# Designing a minibinder against the prophage repressor CohE

The target was the prophage repressor CohE from Moraxellaceae, possibly a single domain of it.

Target sequence: MKSIAEIRLENVERLMRETGLDRAEFAAAFDTTYNMFSQYFSTGKSRKVIGDKKARAIEKAYKKPENWLDNEHSEIGQIADEGDNFKIMPKGNVRQLPVLNYVQAGKFCEYHEDAIADEYLTIEGDYGDNAYIVIIEGKSMEPDFYAGEMVIVDPDLQPNPSDFVIALSHNDKKTTFKKYRPKGFDENGVEYYQLVPSNPDYPIIDSRHEPFSICAVAVERKQKLR

Starting minibinder: QEIDQYQLAQLIEQVYAEIRKLRRRQRENRRRRRSRRSRRLQRRLNRLIRRLKRILHRLFDAKNNEERQEAKAEFDEVLGQ

Structure prediction before any mutation:
């Protein structure tokens, strides 16, 4: 169980990483000398704890809500970016999931390399080892999904009928997000599938005319109401 | 004999399906008590998955039927193991 002093110190380290400031620069914002601030990180008898008054000063200097320093924050950068002070969820199965755009998702699908993304989201949940996040693009899945929504997908799941999937077209290497509909076998004994948009203004994609691969299966959506 | 565009897509999907099966076995194996047998299985699964990934790359990059047939033959060899 972490003490309030340990929580405060962890959050100070988080703030220094976010701002890129060293100890002297960081401490100057709340009128604290380098020497006094460094005592919070000391090991041994000279170590000081961050008291209540100092904690409130740090929060004010870095524009955090009151008591932000006293609460554990998940490693989810998205919650920190929203600036809210909702109760911190207990630590559990915390993951850093890469956020991929459709081009990156298509390359990961085609080459099956480790996902290296420009952005990661820290999120609590039990996800497969290769799970990643895709931000929905376009209108073809309205009204089920709108552009900008985040969907967690798993490339290691076998698709089931009616799953939502990331698919890669073989002809143009474009990536899409659609509902998966298996259809049986064609006259040559080749199994074929359809990708079904939620939006009726968009066409159903049939693998007999547009061959594609199923890259990943959607397992969770994150919807921000505000 | 010849692997056309649609048979190629089917083959690629079969390779993905096999990778998914092996990844599921890896996850199940990690949930078990660690042992010498469990570690040997994990290493074997890793080797098979790496080989399947190479086959996948060859199928996506194949420029002619000969390359498609070579990749298919390697896939068939993996399935026989």
């Amino acid at each position: 169980m972490k003490s309030i002093a340990e929580i405060r110190l962890e959050n100070v380290e988080r703030l220094m990483r976010e701002t890129g400031l060293d100890r002297a620069e960081f401490a100057a914002a709340f009128d604290t000398t380098y020497n006094m601030f460094s005592q919070y990180f000391s090991t041994g008898k000279s170590r000081k704890v961050i008291g209540d008054k100092k904690a409130r000063a740090i929060e004010k200097a870095y524009k955090k809500p009151e008591n932000w320093l006293d609460n554990e924050h998940s490693e989810i950068g998205q919650i920190a970016d929203e600036g809210d002070n909702f109760k911190i969820m207990p630590k559990g199965n915390v993951r850093q999931l890469p956020v991929l755009n459709y081009v990156q998702a298509g390359k990961f699908c085609e080459y099956h390399e480790d996902a290296i993304a420009d952005e990661y989201l820290t999120i609590e949940g039990d996800y497969g080892d290769n799970a990643y996040i895709v931000i929905i693009e376009g209108k073809s899945m309205e009204p089920d999904f709108y552009a900008g929504e985040m969907v967690i997908v798993d490339p290691d799941l076998q698709p089931n009928p009616s799953d939502f999937v990331i698919a890669l077209s073989h002809n143009d290497k474009k990536t899409t997000f659609k509902k998966y509909r298996p259809k049986g076998f064609d006259e040559n004994g080749v199994e074929y599938y359809q990708l079904v948009p939620s939006n009726p203004d968009y066409p159903i994609i049939d693998s007999r005319h547009e061959p594609f691969s199923i890259c990943a299966v959607a397992v969770e959506r994150k919807q921000k109401l505000r | 004999q010849e692997i056309d565009q649609y048979q190629l897509a089917q083959l690629i999907e079969q390779v993905y399906a096999e990778i998914r099966k092996l990844r599921r076995r890896q996850r199940e194996n990690r949930r078990r008590r660690r042992s010498r047998r469990s570690r040997r299985l994990q290493r074997r699964l890793n080797r098979l998955i790496r080989r399947l990934k190479r086959i996948l790359h060859r199928l996506f990059d194949a420029k002619n039927n000969e390359e498609r047939q070579e990749a298919k033959a390697e896939f068939d060899e993996v399935l026989g193991q």

All structures and binding outcomes described here were computed, not measured.

## Helix 1 and the nearby Phe60

The first variant, R23G, came out far behind the starting design in the prediction. Arg23, on the binder's first helix, had rested against the target's Asp156 and formed a salt bridge with it. The variant could not be placed reliably on the target. Glycine removes the charge and tends to destabilize helices, and either effect may have mattered.

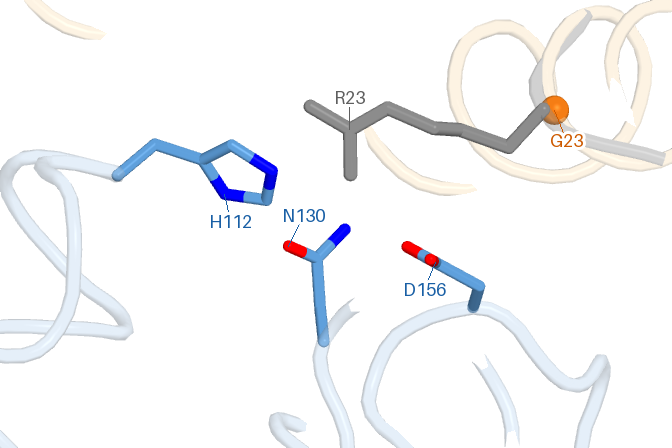
R23G overlaid on the earlier pose near target Asp156, with the old side chain in gray, the new one in orange and target residues in blue. The close-ups each come from a single predicted structure, whose polar contacts are dashed; a bond that most other predictions lack is treated as absent in the text.

Combining A9S, I19T and F60Y lowered computed binding sharply. On helix 1, Ala9 had grazed the target's His170 and Pro211, and Ile19 its His112. Phe60, on helix 2, had lain against target Glu110, Leu168 and His170. All three substitutions added a hydroxyl, but with no dependable model of the complex, none could be singled out.

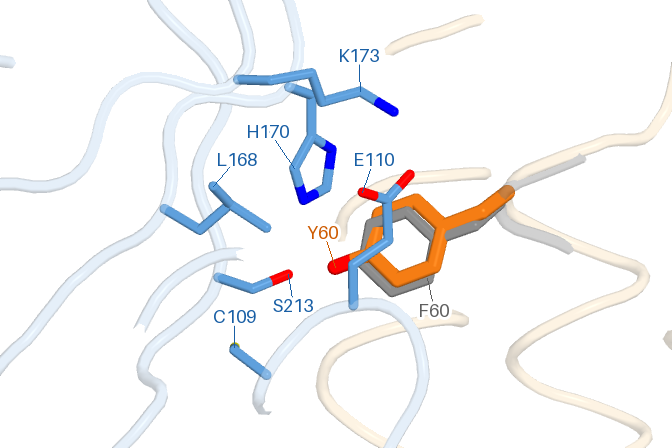
F60Y overlaid on the earlier pose, among target Glu110, Leu168 and His170.

Y6E was predicted to be strongly deleterious. The binder's Tyr6 had leaned on target Arg208 and hydrogen-bonded to its backbone, whereas the glutamate variant had no trustworthy bound position. A negative charge might seem a good match for arginine, but the ring's broad surface and reach were probably worth more.

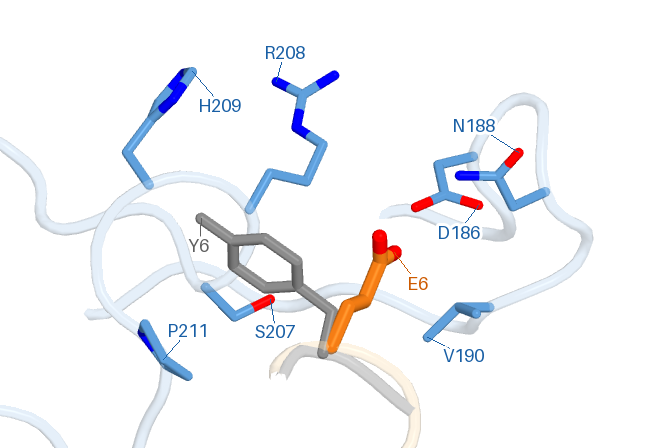
Y6E overlaid on the earlier pose, near target Asp186, Val190 and Arg208.

With E13S and Y16W together, predicted affinity was lower. The binder's Glu13 had hydrogen-bonded to the backbone of target Ile214. Tyr16 had bonded to the backbone of target Cys109 while contacting that residue, His112 and Ser213. Serine is shorter than glutamate and tryptophan lacks tyrosine's hydroxyl, so either bond could have been lost, though the binding geometry was too uncertain to tell.

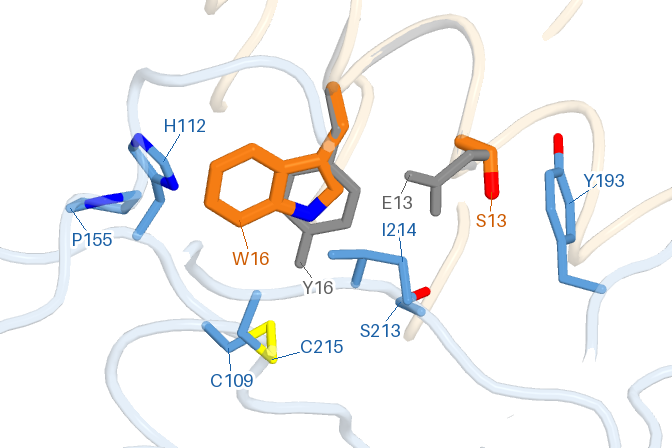
E13S and Y16W overlaid on the earlier pose, with target Cys109, His112, Ser213 and Ile214.

## Helix 2 and the target's Cys109 to His112 stretch

H57K came out ahead in the prediction and became the incumbent, the design against which subsequent variants were judged. The binder's His57 had sat against target Tyr111. Lysine only brushed that ring, and the binder as a whole shifted. The lighter contact did not explain the gain, which may have come from the repositioning.

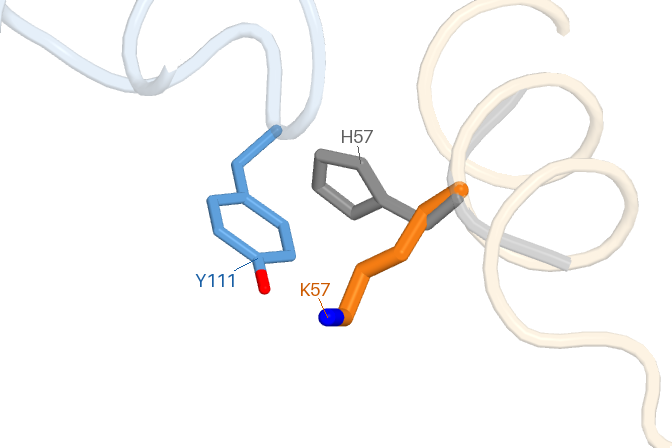
H57K beside target Tyr111, with the old binder overlaid on the new pose.

Computed binding went up with A17S and L56V, and both were carried forward. Ala17 on helix 1 had hydrogen-bonded to target Gln158 through its backbone; serine kept that bond and added one from its side chain. On helix 2, Leu56 had skimmed target Cys109, and valine skimmed Glu110 instead. The binder's Tyr6 also gained contact with target Ser207. The serine hydroxyl offered a plausible explanation, but neither substitution was tested alone.

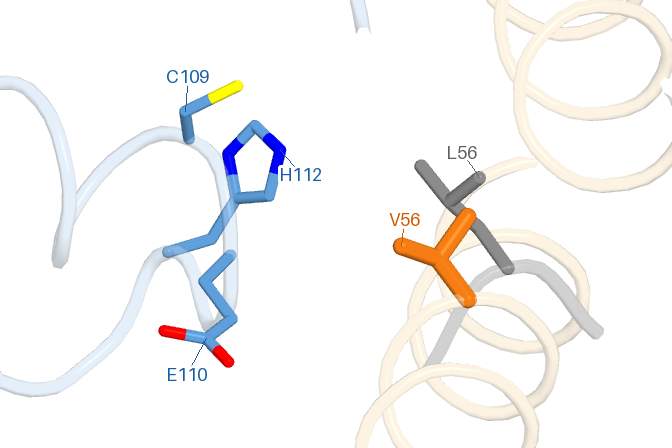
L56V near target Cys109, Glu110 and His112.

K53W was predicted to be deleterious and was set aside. The binder's Lys53 had rested on target His112, while tryptophan covered both Tyr111 and His112. The binder's Arg20 also picked up a hydrogen bond to the backbone of target Pro155. These apparently favorable additions left the decline unexplained.

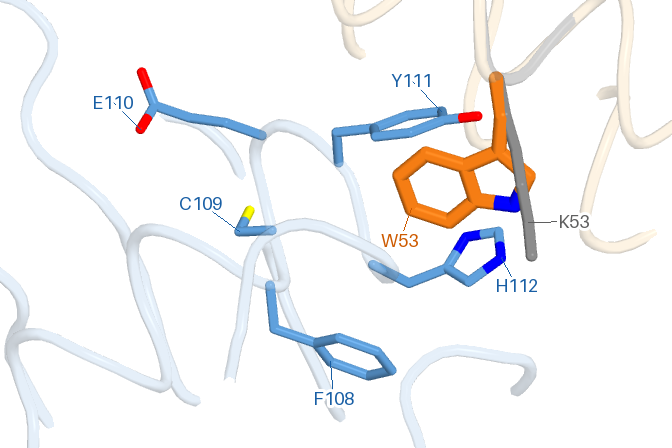
K53W with target Tyr111 and His112, the old binder overlaid on the new pose.

## Phe60 and the polar residues of helix 1

A variant carrying Q10N, F60Y and D76R was neutral in the prediction, so the incumbent stayed. The binder's Gln10 had touched target Val190 and hydrogen-bonded to the backbone of Glu191; the shorter asparagine kept only the Val190 contact. Tyr60 preserved the phenylalanine's contacts and added a hydrogen bond to target Ser213. Position 76, on helix 3, had no lasting target contact with either side chain. Gains and losses may have canceled.

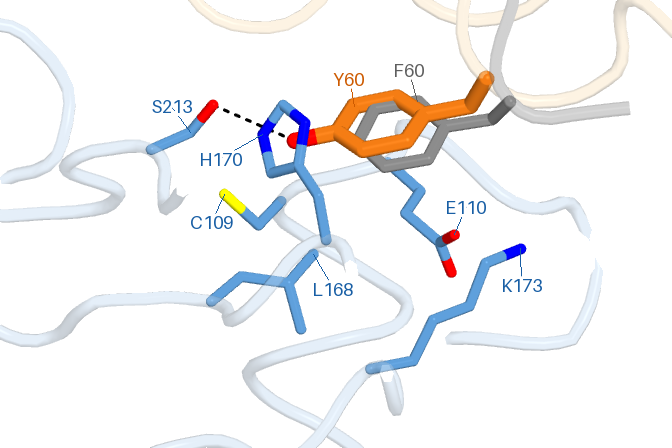
F60Y among target Glu110, Leu168, His170 and Ser213.

Predicted affinity was much lower for R31K with F60L, and no reliable complex emerged. The binder's Arg31 had made no persistent target contact, and lysine kept its charge. That made the loss of Phe60 the likelier cause, although it was not isolated. Leucine is hydrophobic, but has no flat ring to lay against target Glu110, Leu168 and His170.

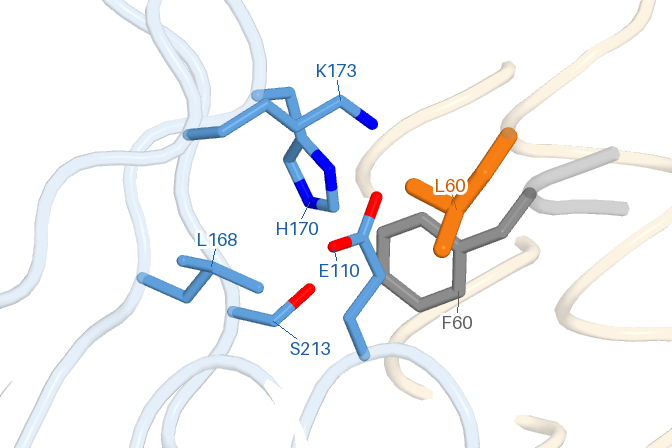
F60L near target Glu110, Leu168 and His170.

The pair E13L and R27L fell far behind in the prediction, leaving the binder's placement unresolved. Glu13 had nestled against target Ile214 and bonded to its backbone, while Arg27 had only light contact with target Asp156 and Leu157. Leucine cannot hydrogen-bond through its side chain, which suggested a cost at position 13, but removing a positive charge near Asp156 could also have contributed.

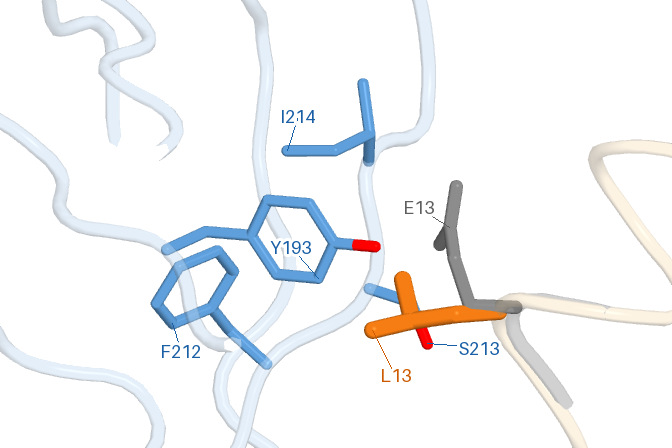
E13L overlaid on the earlier pose, near target Tyr193, Ser213 and Ile214.

F60Y on its own brought computed binding down. The ring still met target Glu110, Leu168 and His170, this time without the bond to Ser213. Elsewhere, the binder's Tyr6 gained a hydrogen bond to the backbone of target Glu191, and its Arg24 a salt bridge with target Glu25. The contacts gave no clear reason for the drop, though a partly buried hydroxyl without a steady partner could have been costly.

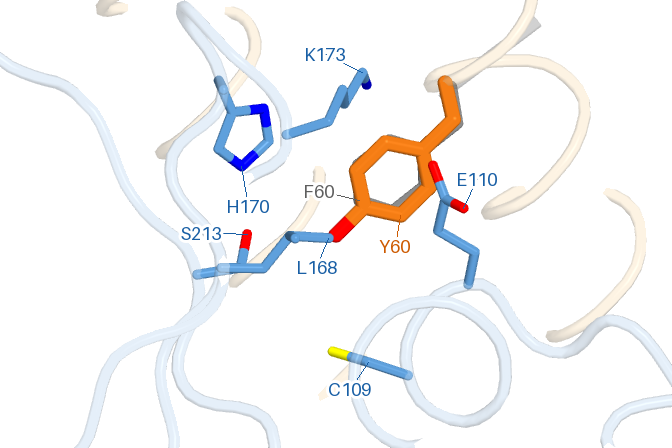
F60Y with target Cys109, Glu110, Leu168, His170 and Ser213.

## Contacts around the target's Glu191, Tyr111 and Glu25

Q10N, E18Y and K53W together were predicted to be beneficial, and all three entered the incumbent. Asn10 retained the glutamine's bond to the backbone of target Glu191 but gave up contact with Val190. Position 18 made no steady target contact before or after, and Trp53 again spanned target Tyr111 and His112. The binder's Tyr6 gained a bond to the backbone of target Val190 and contact with Tyr192. Its Arg20 bonded to the backbone of target Pro155, while its Ile12 lost contact with target His170.

Because K53W alone had come out behind in the prediction, the gain appeared to depend on its companions, whose separate roles remained unknown.

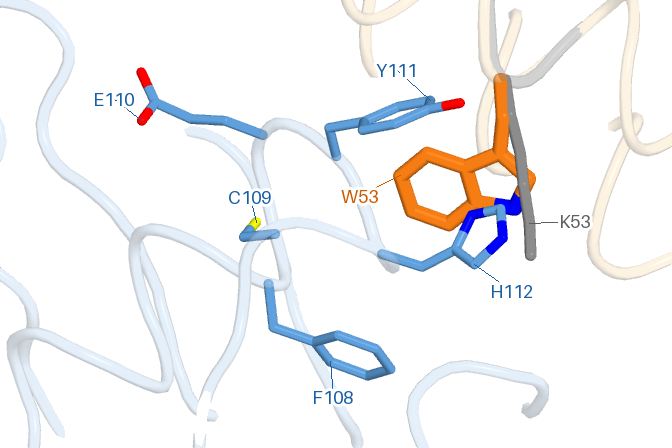
K53W near target Phe108, Tyr111 and His112, with the old binder overlaid on the new pose.

K21R left predicted affinity essentially unchanged and was not adopted. The binder's Lys21 had lain against target Glu25 in a salt bridge. Arginine did the same and also paired with target Asp22. Either positive side chain seemed adequate, perhaps because water competes with salt bridges on a protein's surface.

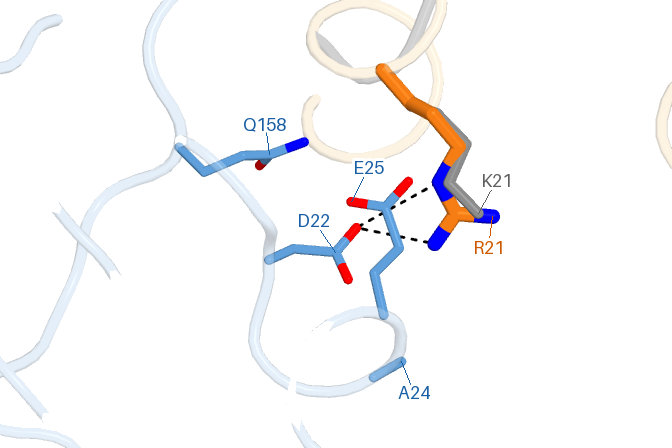
K21R beside target Asp22 and Glu25.

## Target backbone sites and the Tyr111 edge

Computed binding dropped steeply with R20M. The binder's Arg20 had hydrogen-bonded to the backbones of target Pro155, Leu157 and Ile214 while lying along the loop from Asp156 to Pro159. Methionine is long and flexible but cannot donate hydrogen bonds to backbone carbonyls as arginine does. That probably explained why the variant had no well-defined bound position.

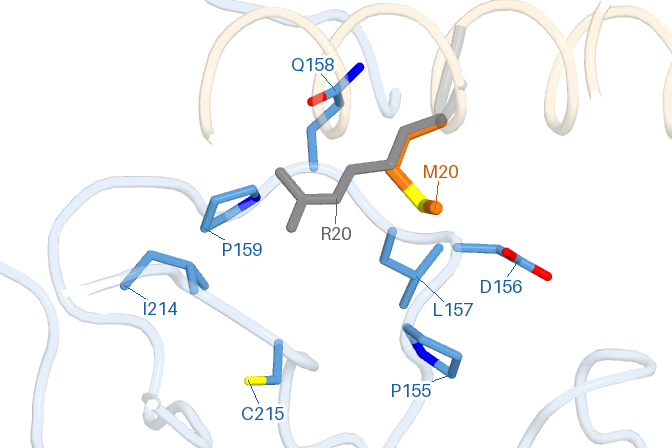
R20M overlaid on the earlier pose, with target Pro155 to Pro159 and Ile214.

N10R with Y16W came out behind in the prediction. Arg10 touched target Val190 but lacked the asparagine's bond to the Glu191 backbone. Trp16 lost the tyrosine's bond to the backbone of target Cys109 and scarcely reached that residue. The binder's Asp61 gained a hydrogen bond to target Tyr111, while Trp53 lost contact with it. The missing backbone bonds were plausible causes, but their effects could not be separated.

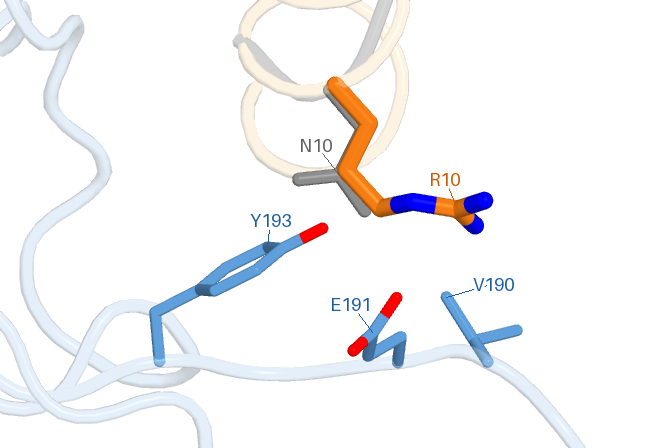
N10R near target Val190, Glu191 and Tyr193.

W53Y was predicted to be neutral, and tryptophan was retained. The smaller ring kept contact with target His112 but not Tyr111. The binder's Asn10 regained contact with target Val190, while Arg20 lost its bond to the target's Pro155 backbone and Arg23 its salt bridge with target Asp129. None of the lost contacts appeared essential in this setting.

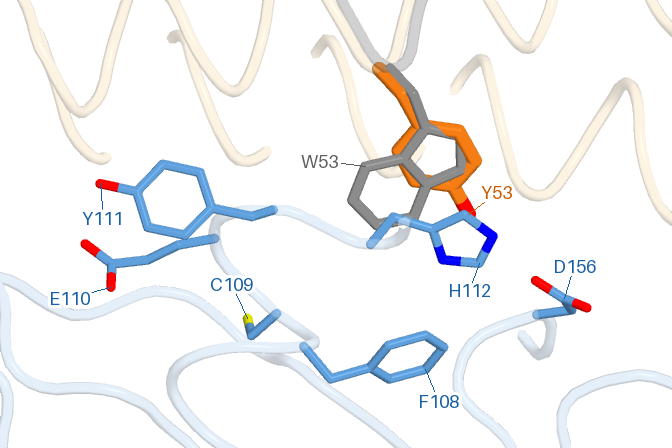
W53Y near target Tyr111, His112 and Asp156.

Predicted affinity was far lower with E13Y and R27H, and the complex could not be modelled with confidence. Tyrosine put a bulky ring where the binder's Glu13 had bonded to the backbone of target Ile214. Histidine shortened and largely neutralized position 27, which had grazed target Asp156 and Leu157. Loss of the glutamate was again a likely cause, and again was not isolated.

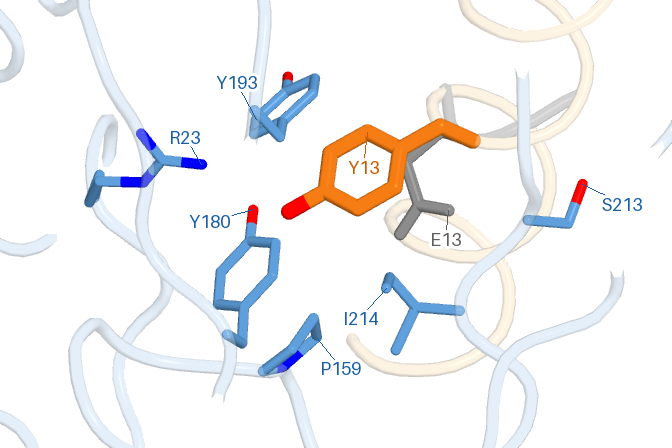
E13Y overlaid on the earlier pose, near target Pro159, Tyr193 and Ile214.

R20F was predicted to be severely deleterious and yielded no credible placement. Like methionine, phenylalanine offered hydrophobic bulk without the arginine's charge or its bonds to the backbones of target Pro155, Leu157 and Ile214. Together, the two variants suggested that filling this space was not enough.

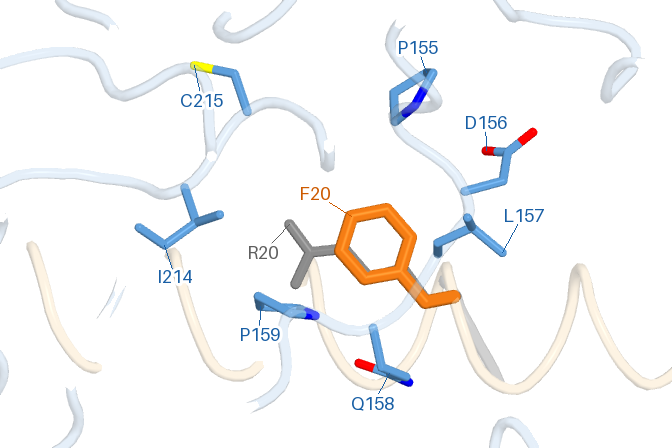
R20F overlaid on the earlier pose, with target Pro155 to Pro159 and Ile214.

## The interface as a whole

The best design carried Q10N, A17S, E18Y, K53W, L56V and H57K. It came out far ahead of the start in the prediction, with a confidently modelled interface.

Final minibinder: QEIDQYQLANLIEQVYSYIRKLRRRQRENRRRRRSRRSRRLQRRLNRLIRRLWRIVKRLFDAKNNEERQEAKAEFDEVLGQ

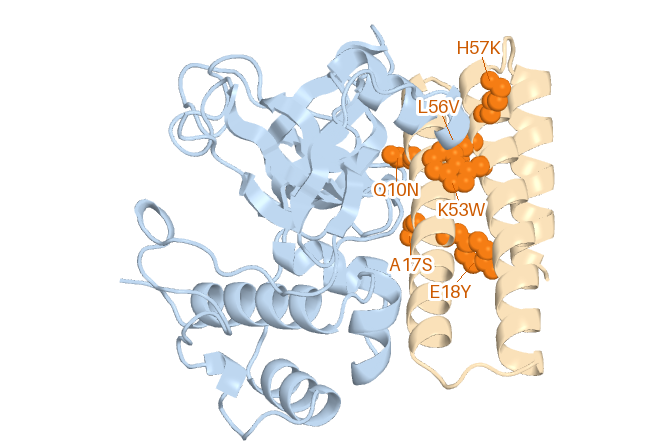
The final complex, with the target in pale blue, the binder in pale orange and side chains that differ from the start as orange spheres.

The predictions favored a first helix that hydrogen-bonds to the target's backbone. The clearest requirements, each tested by single substitutions, were binder Arg20 along the target's Pro155 to Pro159 loop, Arg23 beside target Asp156, and Tyr6 near target Val190 and Arg208. Glu13 at target Ile214 and Tyr16 at target Cys109 also looked worth keeping, although they were only changed alongside other residues. Small polar side chains, Asn10 and Ser17, suited target Glu191 and Gln158. Positive residues at binder positions 21, 24 and 30 complemented target Glu25 and Asp129.

On the second helix, the predictions favored phenylalanine at position 60, against target Leu168 and His170, and lysine over histidine at 57. Tryptophan and tyrosine served about equally at 53, but tryptophan's value depended on the surrounding sequence.

The predictions argued against hydrophobic replacements for Arg20, glycine at 23, glutamate at 6 and tyrosine at 60, and more tentatively against replacing Glu13 or placing tryptophan at 16 or leucine at 60. Extra contacts alone did not reliably raise computed binding, so preserving the core of the backbone hydrogen-bond network looked like the sounder priority.